# Recognition of a Lactobacillus sigma factor region 4 protein by a minibinder

A leucine projects from a helix of the target, offering a hydrophobic surface just before the chain runs into a long loop of polar, charged and aliphatic residues. The target is an RNA polymerase sigma factor 70 region 4 type 2 domain-containing protein from Lactobacillus, and its partner is a helical minibinder of 89 residues.

Target sequence: MARSKFKDEVANNAHRFFINKLPELLAFAGCHEDVLLSGRDFSEPKVSSSKKNSAETVIFRVDSARIYLEAVKDTLNSMDEIYKKIIQLCYLSNLRNFEVAERLGYSERTINNYKTKALKLFAVRFIAMQLKNGIDSNHIFDLTKIKIQA

Starting binder sequence: SDEEEAVLAQAERDIALGEELMELLPNAPYRKILREHGDRFREYLAQYRAATDPAQRAELRSALETSRLFFPAMYELAEELRRARARQQ

This is the structural model for those sequences.
């Protein structure tokens, strides 16, 4: 299991989604992360159907990746501006917490607290936005699931 | 345990809200996710009532508290879907 960054496990799940899964989704979709920063529609990336790959598998993953990315974008856009901006700066612009604090005019302690809240809000709202975008309920990224220690 | 009583009282309100949401959401995929979330919530609540280990209780309390964020998000989805259907008519 990846190292725990936060005391709250839902925040850890969302953190791991942004550092591990989101780059993978962007790569499969052929999208630059800027599409999530601007809030506008995706750039039209050229994704070739390579006959060297399993065509059905490649096409499915690309289409699925774009649907998940739309859900990520919708989730961020549904959040209060401060929380949306913190996630964008921390995970899409790769700023450290003190740099985010300096840019937004808060203390680093405040940014740490807001980041935890932003990740939890993202995790919860992301469920709803995946459903809205037509993702099957059996394929939802549910970042709110935690493993309770036995 | 004033803290425990507060957690349990909030959990009962969350369950009631989840049941209300089941009537508001329009189709099976949304209801399935809400039902699965409700079942998991009730399991966490049962474990919280039984747990004596402080670390385990803290994790369960965090899971229950996160469920409170879920219900407003699902209400917003339900309202968005209702507005979208009204625009199509």
């Amino acid at each position: 299991m990846a190292r725990s960054k936060f005391k709250d496990e839902v925040a850890n799940n969302a953190h791991r989604f942004f550092i591990n899964k989101l780059p993978e989704l962007l790569a499969f979709a052929g999208c630059h992360e800027d599409v999530l920063l601007s809030g506008r529609d995706f750039s039209e990336p050229k994704v070739s159907s390579s006959k060297k790959n399993s065509a059905e598998t490649v096409i499915f993953r690309v289409d699925s990746a774009r649907i998940y990315l739309e859900a990520v974008k919708d989730t961020l856009n549904s959040m209060d501006e401060i929380y949306k901006k913190i996630i964008q700066l921390c995970y899409l612009s790769n700023l450290r917490n003190f740099e985010v604090a300096e840019r937004l005019g808060y203390s680093e302690r405040t940014i740490n607290n807001y980041k935890t809240k932003a990740l939890k809000l993202f995790a919860v709202r992301f469920i709803a936005m995946q459903l809205k975008n037509g993702i099957d309920s059996n394929h939802i990224f549910d970042l709110t699931k935690i493993k309770i220690q036995a | 345990s004033d803290e425990e009583e507060a957690v349990l009282a909030q959990a009962e309100r969350d369950i009631a809200l989840g049941e209300e949401l089941m009537e508001l959401l329009p189709n099976a995929p949304y209801r399935k996710i809400l039902r699965e979330h409700g079942d998991r919530f009730r399991e966490y609540l049962a474990q919280y009532r039984a747990a004596t280990d402080p670390a385990q209780r803290a994790e369960l309390r965090s899971a229950l508290e996160t469920s409170r964020l879920f219900f407003p998000a699902m209400y917003e989805l339900a309202e968005e879907l209702r507005r979208a259907r009204a625009r199509q008519q």

All structures here are computed, and every verdict on binding comes from a prediction of the interface rather than a measurement.

The leucine is target L131, which initially meets Y30 and I33 of binder helix 2. Further along that helix, R40 forms a salt bridge with target D142. Binder helix 3 lays L69, F70, A73, M74 and L77 along the target helix from K120 to K132, while its earlier turns meet I146 and I148 in the target's tail. Each mutant is made from the best design so far, called the parent sequence, and is compared with it.

## 1. Y30L and L60V

Together, Y30L in helix 2 and L60V in helix 3 are expected to hurt binding, and neither is kept. In the parent sequence, Y30 rests on target L131 and L60 on target I148, whereas the mutant cannot be placed reliably. Smaller side chains may fall short of these hydrophobic partners, but the effects of the two changes cannot be separated.

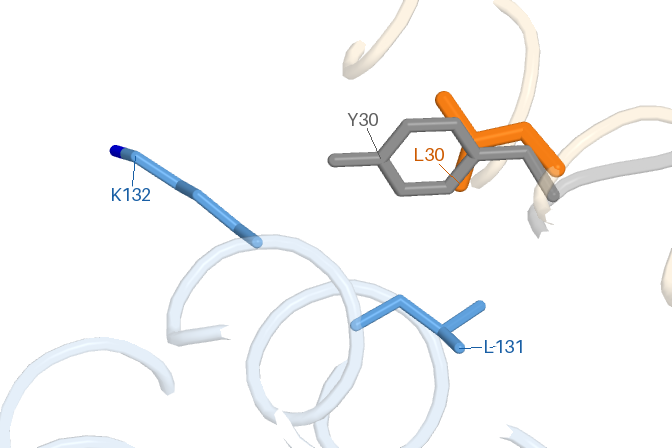
Y30L is shown near target L131 and K132, with the old side chain gray, the new one orange and target residues blue. Each close-up shows one of several predicted models, with close polar atoms joined by dashes; only those that persist from model to model count as bonds in the text.

## 2. R68S

R68S, in helix 3, is expected to help and enters the parent sequence. Neither arginine nor serine holds a steady contact with the target, and binder Y44 and Q56 lose their hydrogen bonds to the backbone of target I146 and Q149. The contacts do not explain the gain.

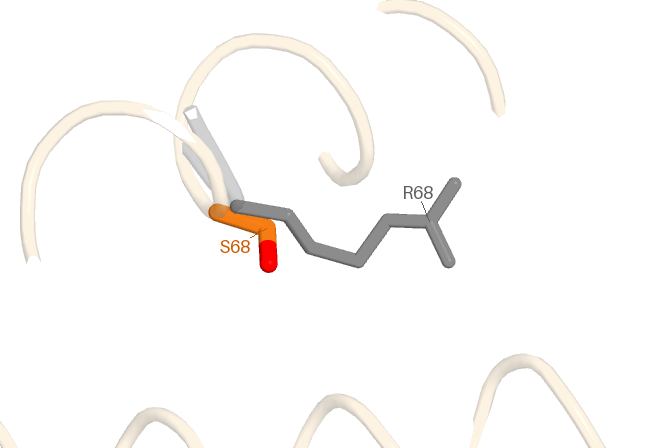
R68S is shown with no target residue close enough to draw.

## 3. L69V

Shortening a helix 3 side chain with L69V is expected to hurt severely, so leucine stays. It lies against target L121 and V124, and with valine no dependable binding arrangement emerges. Valine is also hydrophobic, which suggests that the trouble is its shorter reach or its beta-branched shape, a poorer fit for a helix.

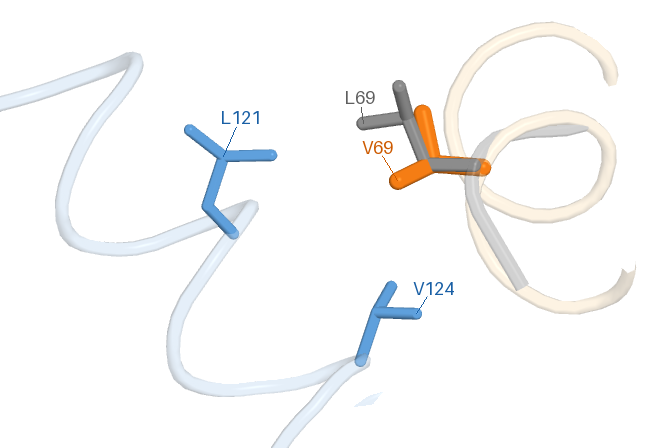
L69V appears beside target L121 and V124.

## 4. Q56Y

Predicted binding is about the same with Q56Y in helix 3, and the change is set aside. Glutamine only grazes target Q149 and A150, while tyrosine settles against both and against I148. Covering more of the tail's tip apparently adds little.

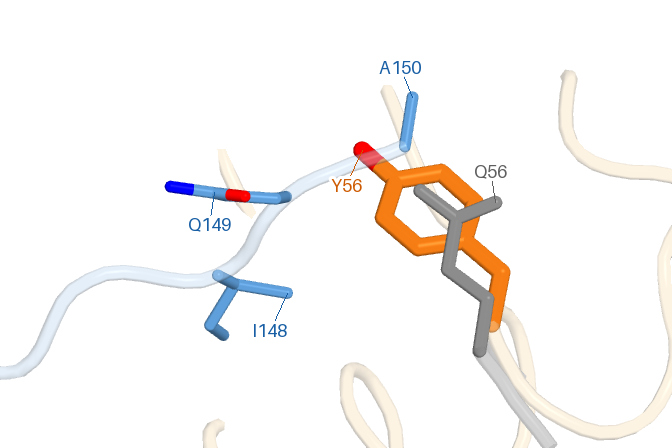
Q56Y is drawn with target I148, Q149 and A150.

## 5. Q56R

At the same position, Q56R is expected to make little difference, leaving the parent sequence unchanged. Arginine replaces glutamine's glancing contacts with a hydrogen bond to the backbone of target Q149 and packing against A150. A polar link here seems no more valuable than a ring, perhaps because the end of the target chain is mobile.

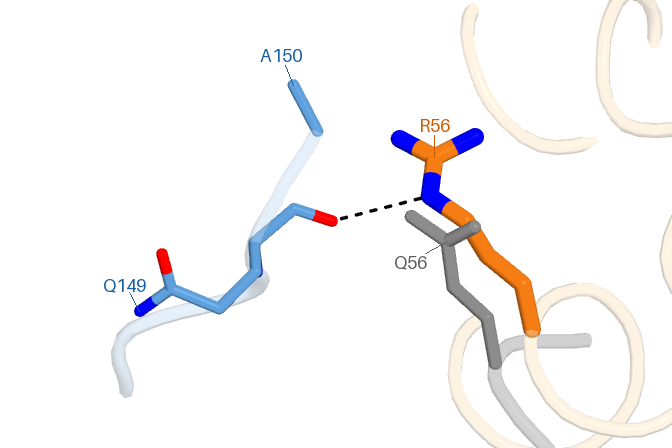
Target Q149 and A150 are shown alongside Q56R.

## 6. T66Y

T66Y, midway along helix 3, is expected to hurt greatly and is discarded. Threonine fits against target V10 and K120 and hydrogen-bonds to the lysine, but the mutant yields no convincing complex. The likely difficulty is bulk, since a space suited to a small polar group may not admit an aromatic ring.

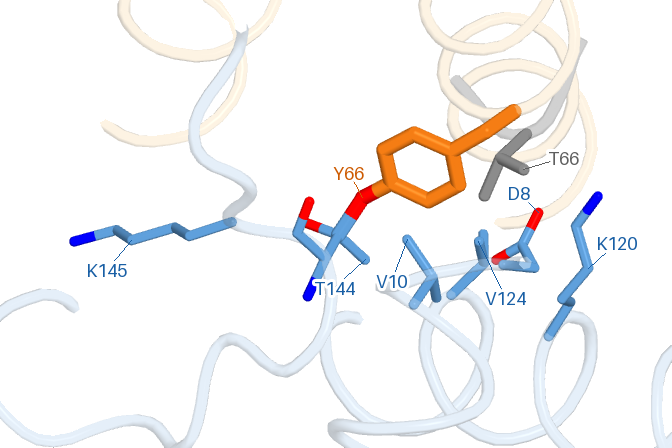
T66Y is shown among target D8, V10, K120, V124, T144 and K145.

## 7. Q56F and L60R

Pairing Q56F with L60R in helix 3 is expected to hurt, and the parent sequence stands. F56 merely brushes target Q149, much as glutamine does. R60 trades leucine's packing on target I148 for faint contact with I148 and Q149. Because position 56 tolerates tyrosine and arginine, losing the hydrophobic leucine is the more plausible cause, although neither change is tested alone.

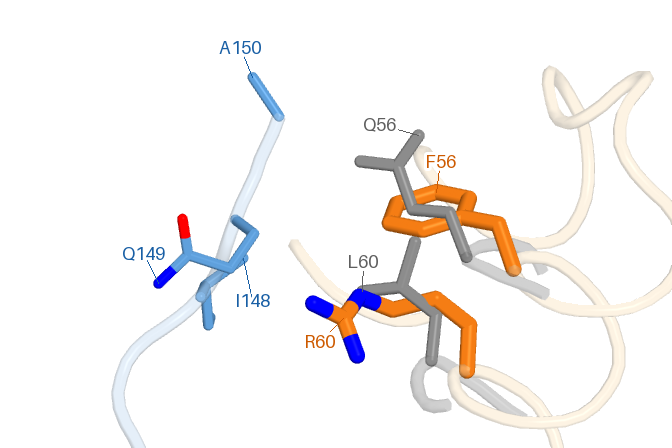
Q56F and L60R appear with target I148, Q149 and A150.

## 8. F70R

The helix 3 change F70R is expected to hurt badly and is not retained. Phenylalanine sits against target I127, while the arginine mutant has no trustworthy position on the target. Arginine probably gives up nonpolar packing and brings a charge into surroundings that cannot replace its interactions with water.

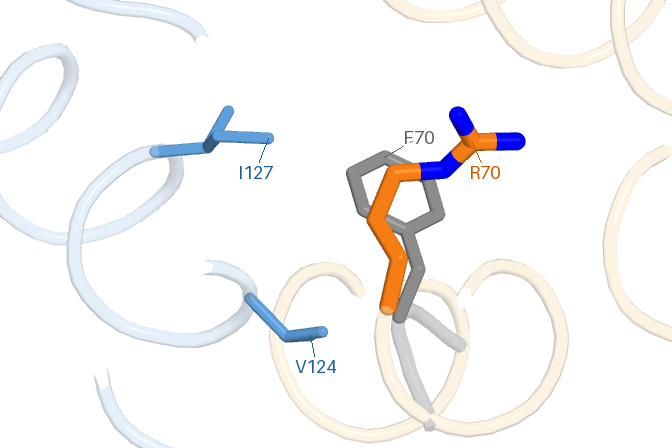
F70R is drawn next to target V124 and I127.

## 9. Q56Y and A63D

Combined, Q56Y and A63D in helix 3 are expected to hurt severely, and both are dropped. In the parent sequence, Q56 lightly touches target Q149 and A150, and A63 just reaches target I146 and I148. The mutant cannot be modelled in place with confidence. Q56Y alone is neutral in this same background, which points to A63D. Presumably a carboxylate is too large or too polar for the space beside these isoleucines.

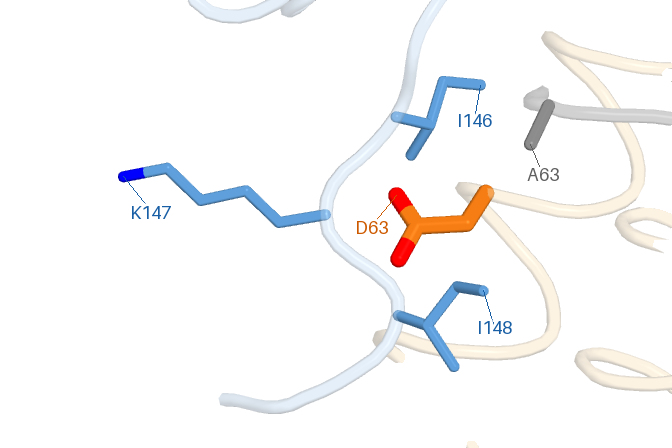
A63D is shown near target I146, K147 and I148.

## 10. E59Y

E59Y, in helix 3, is expected neither to help nor to hurt, so glutamate remains. It leans on target I148, whereas tyrosine lies against I146 and K147 and hydrogen-bonds to the K147 backbone. One way of holding the tail seems to replace another of similar worth.

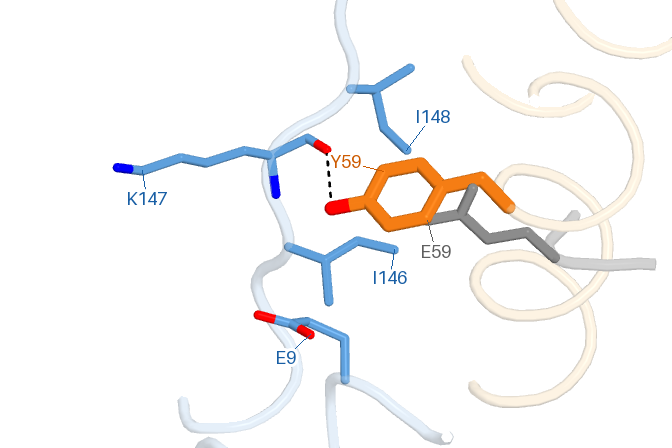
E59Y appears with target E9, I146, K147 and I148.

## 11. P29D and Y30H

The neighbouring helix 2 changes P29D and Y30H are expected to help, and both pass into the parent sequence. Proline only skims target L131 and S137, while aspartate lies against D136 and S137 and hydrogen-bonds to the serine. Histidine preserves the contact that tyrosine makes with target L131, and binder L77 now reaches that leucine too. A polar partner for the loop, with a ring still on the leucine, could explain the gain, but the credit belongs to the pair.

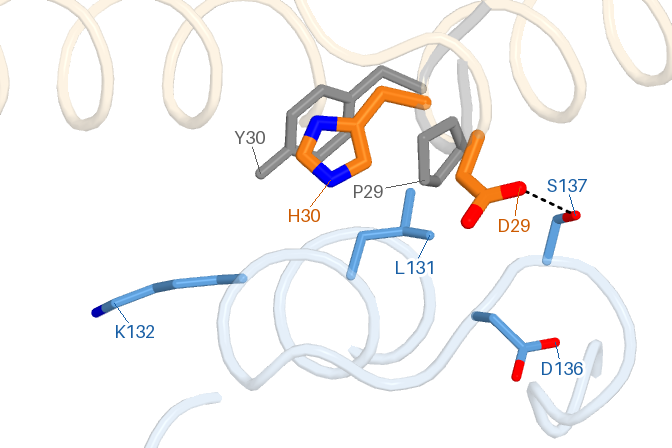
P29D and Y30H are drawn with target L131, K132, D136 and S137.

## 12. E4D

No real effect on binding is expected from E4D in helix 1, and it is left out. Neither side chain engages the target consistently, and the change preserves the negative charge.

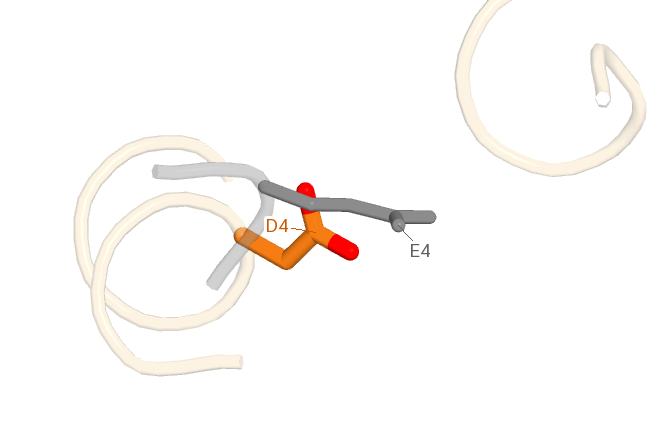
E4D is shown without target residues, as none is near enough.

## 13. Y44Q

Y44Q, in helix 2, leaves predicted binding roughly level and is not adopted. Tyrosine's packing on target I148 disappears, and glutamine finds no lasting partner. Binder E59 also leaves I148, while Q56 gains contact with target A150. The ring at position 44 thus appears dispensable.

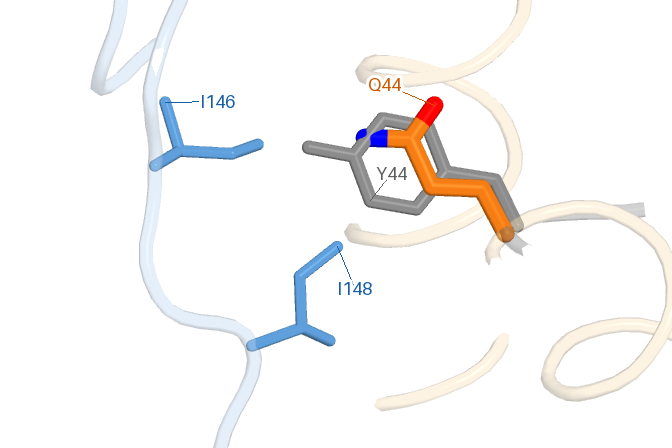
Target I146 and I148 are shown with Y44Q.

## 14. L69Y

Enlarging a helix 3 side chain with L69Y is expected to be neutral, and the parent sequence keeps leucine. Tyrosine maintains the contacts with target L121 and V124 and extends to K117. Elsewhere, binder S62 gains a hydrogen bond to target K120, and binder D29 approaches the like charge of target D136. Set beside L69V, this suggests that position 69 has room to spare but needs a longer side chain without beta branching.

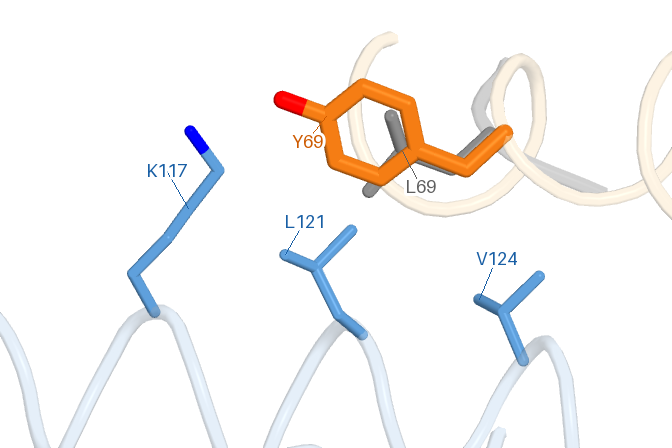
L69Y appears beside target K117, L121 and V124.

## 15. E59Q

Removing a charge from helix 3 with E59Q is expected to matter little, and the change is not carried forward. Glutamine keeps glutamate's packing on target I148 and adds a hydrogen bond to the K147 backbone. As with E59Y, that bond brings no evident advantage.

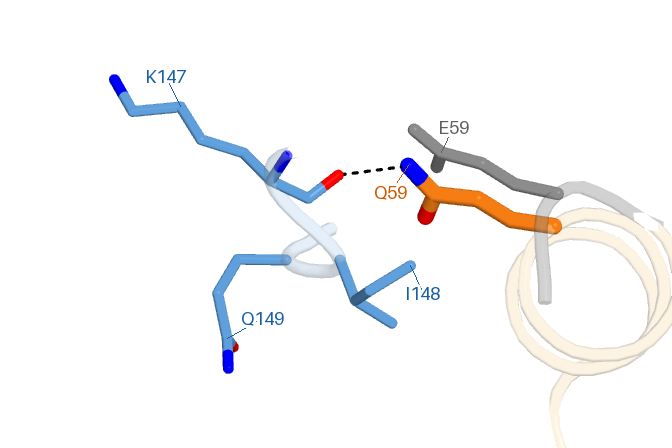
E59Q is drawn with target K147, I148 and Q149.

## 16. Y44R

With Y44R in helix 2, expected binding stays about the same, as does the parent sequence. Arginine rests on target I148, like tyrosine, and also hydrogen-bonds to the backbone of I146. Aromatic, neutral polar and cationic side chains all seem acceptable here.

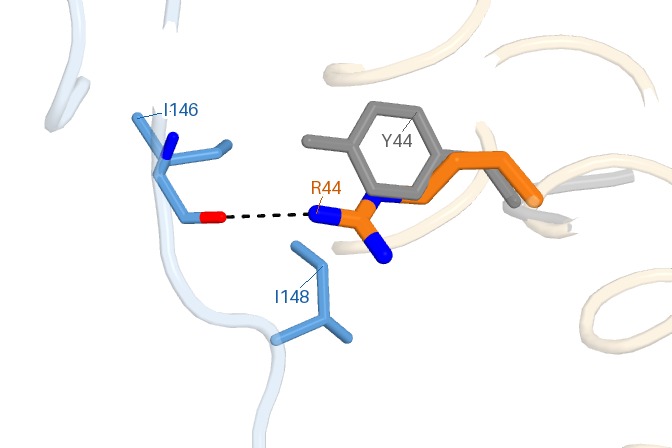
Y44R is shown near target I146 and I148.

## 17. P72L

P72L, in helix 3, is expected to help and joins the parent sequence. Neither residue has a steady target partner. Binder T66 shifts its packing from target V10 to T144, binder L77 leaves target L131, and binder D29 moves near the like charge of target D136. These contacts offer no clear explanation. Proline lacks the amide hydrogen needed for helical hydrogen bonding, so leucine may make the helix bearing L69 and F70 more regular.

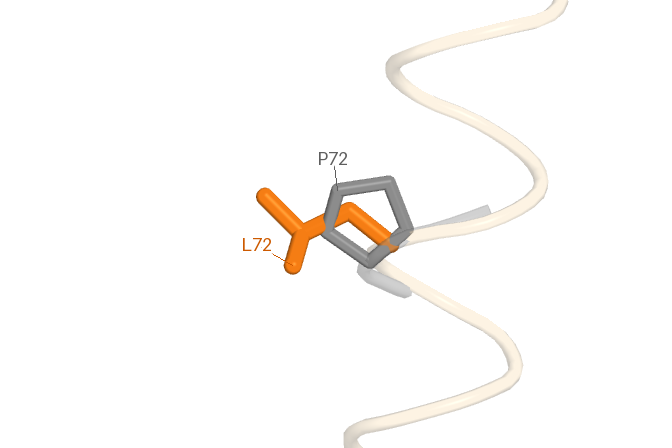
P72L is shown with no target residue within drawing range.

## The resulting design

The best design carries P29D, Y30H, R68S and P72L. Its modelled interface is confident, and its predicted binding is far better than that of the start.

Final binder sequence: SDEEEAVLAQAERDIALGEELMELLPNADHRKILREHGDRFREYLAQYRAATDPAQRAELRSALETSSLFFLAMYELAEELRRARARQQ

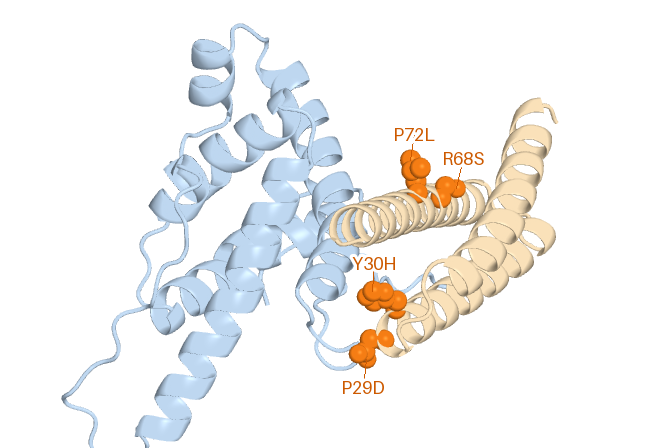
The whole final complex is shown with the target pale blue, the binder pale orange and side chains that differ from the start as orange spheres.

## What the target wants from a binder

The predictions favor a hydrophobic face against the target helix, with leucine or tyrosine at binder position 69 for target V124 and phenylalanine at 70 for target I127. Toward the tail, they favor small side chains at 63 and 66 and probably leucine at 60 against target I148, although positions 60 and 63 are changed only in pairs. At target L131 and the adjoining S137, they prefer binder H30 and D29 together.

Polar contacts surround this core in the model. Binder H37 and R40 engage target D142, while binder E76 and E80 form salt bridges with target R125 and K132, though no mutant tests their importance. Binder positions 44, 56 and 59 tolerate variety, and added hydrogen bonds from them to the tail's backbone earn little. Serine at 68 and leucine at 72 are favored without steady target contact, possibly through their effect on the binder itself.

The predictions argue against valine at binder position 69, a bulky ring at 66, charge facing the target's isoleucines from 63, 70 or probably 60, and proline at 72 within the main binding helix.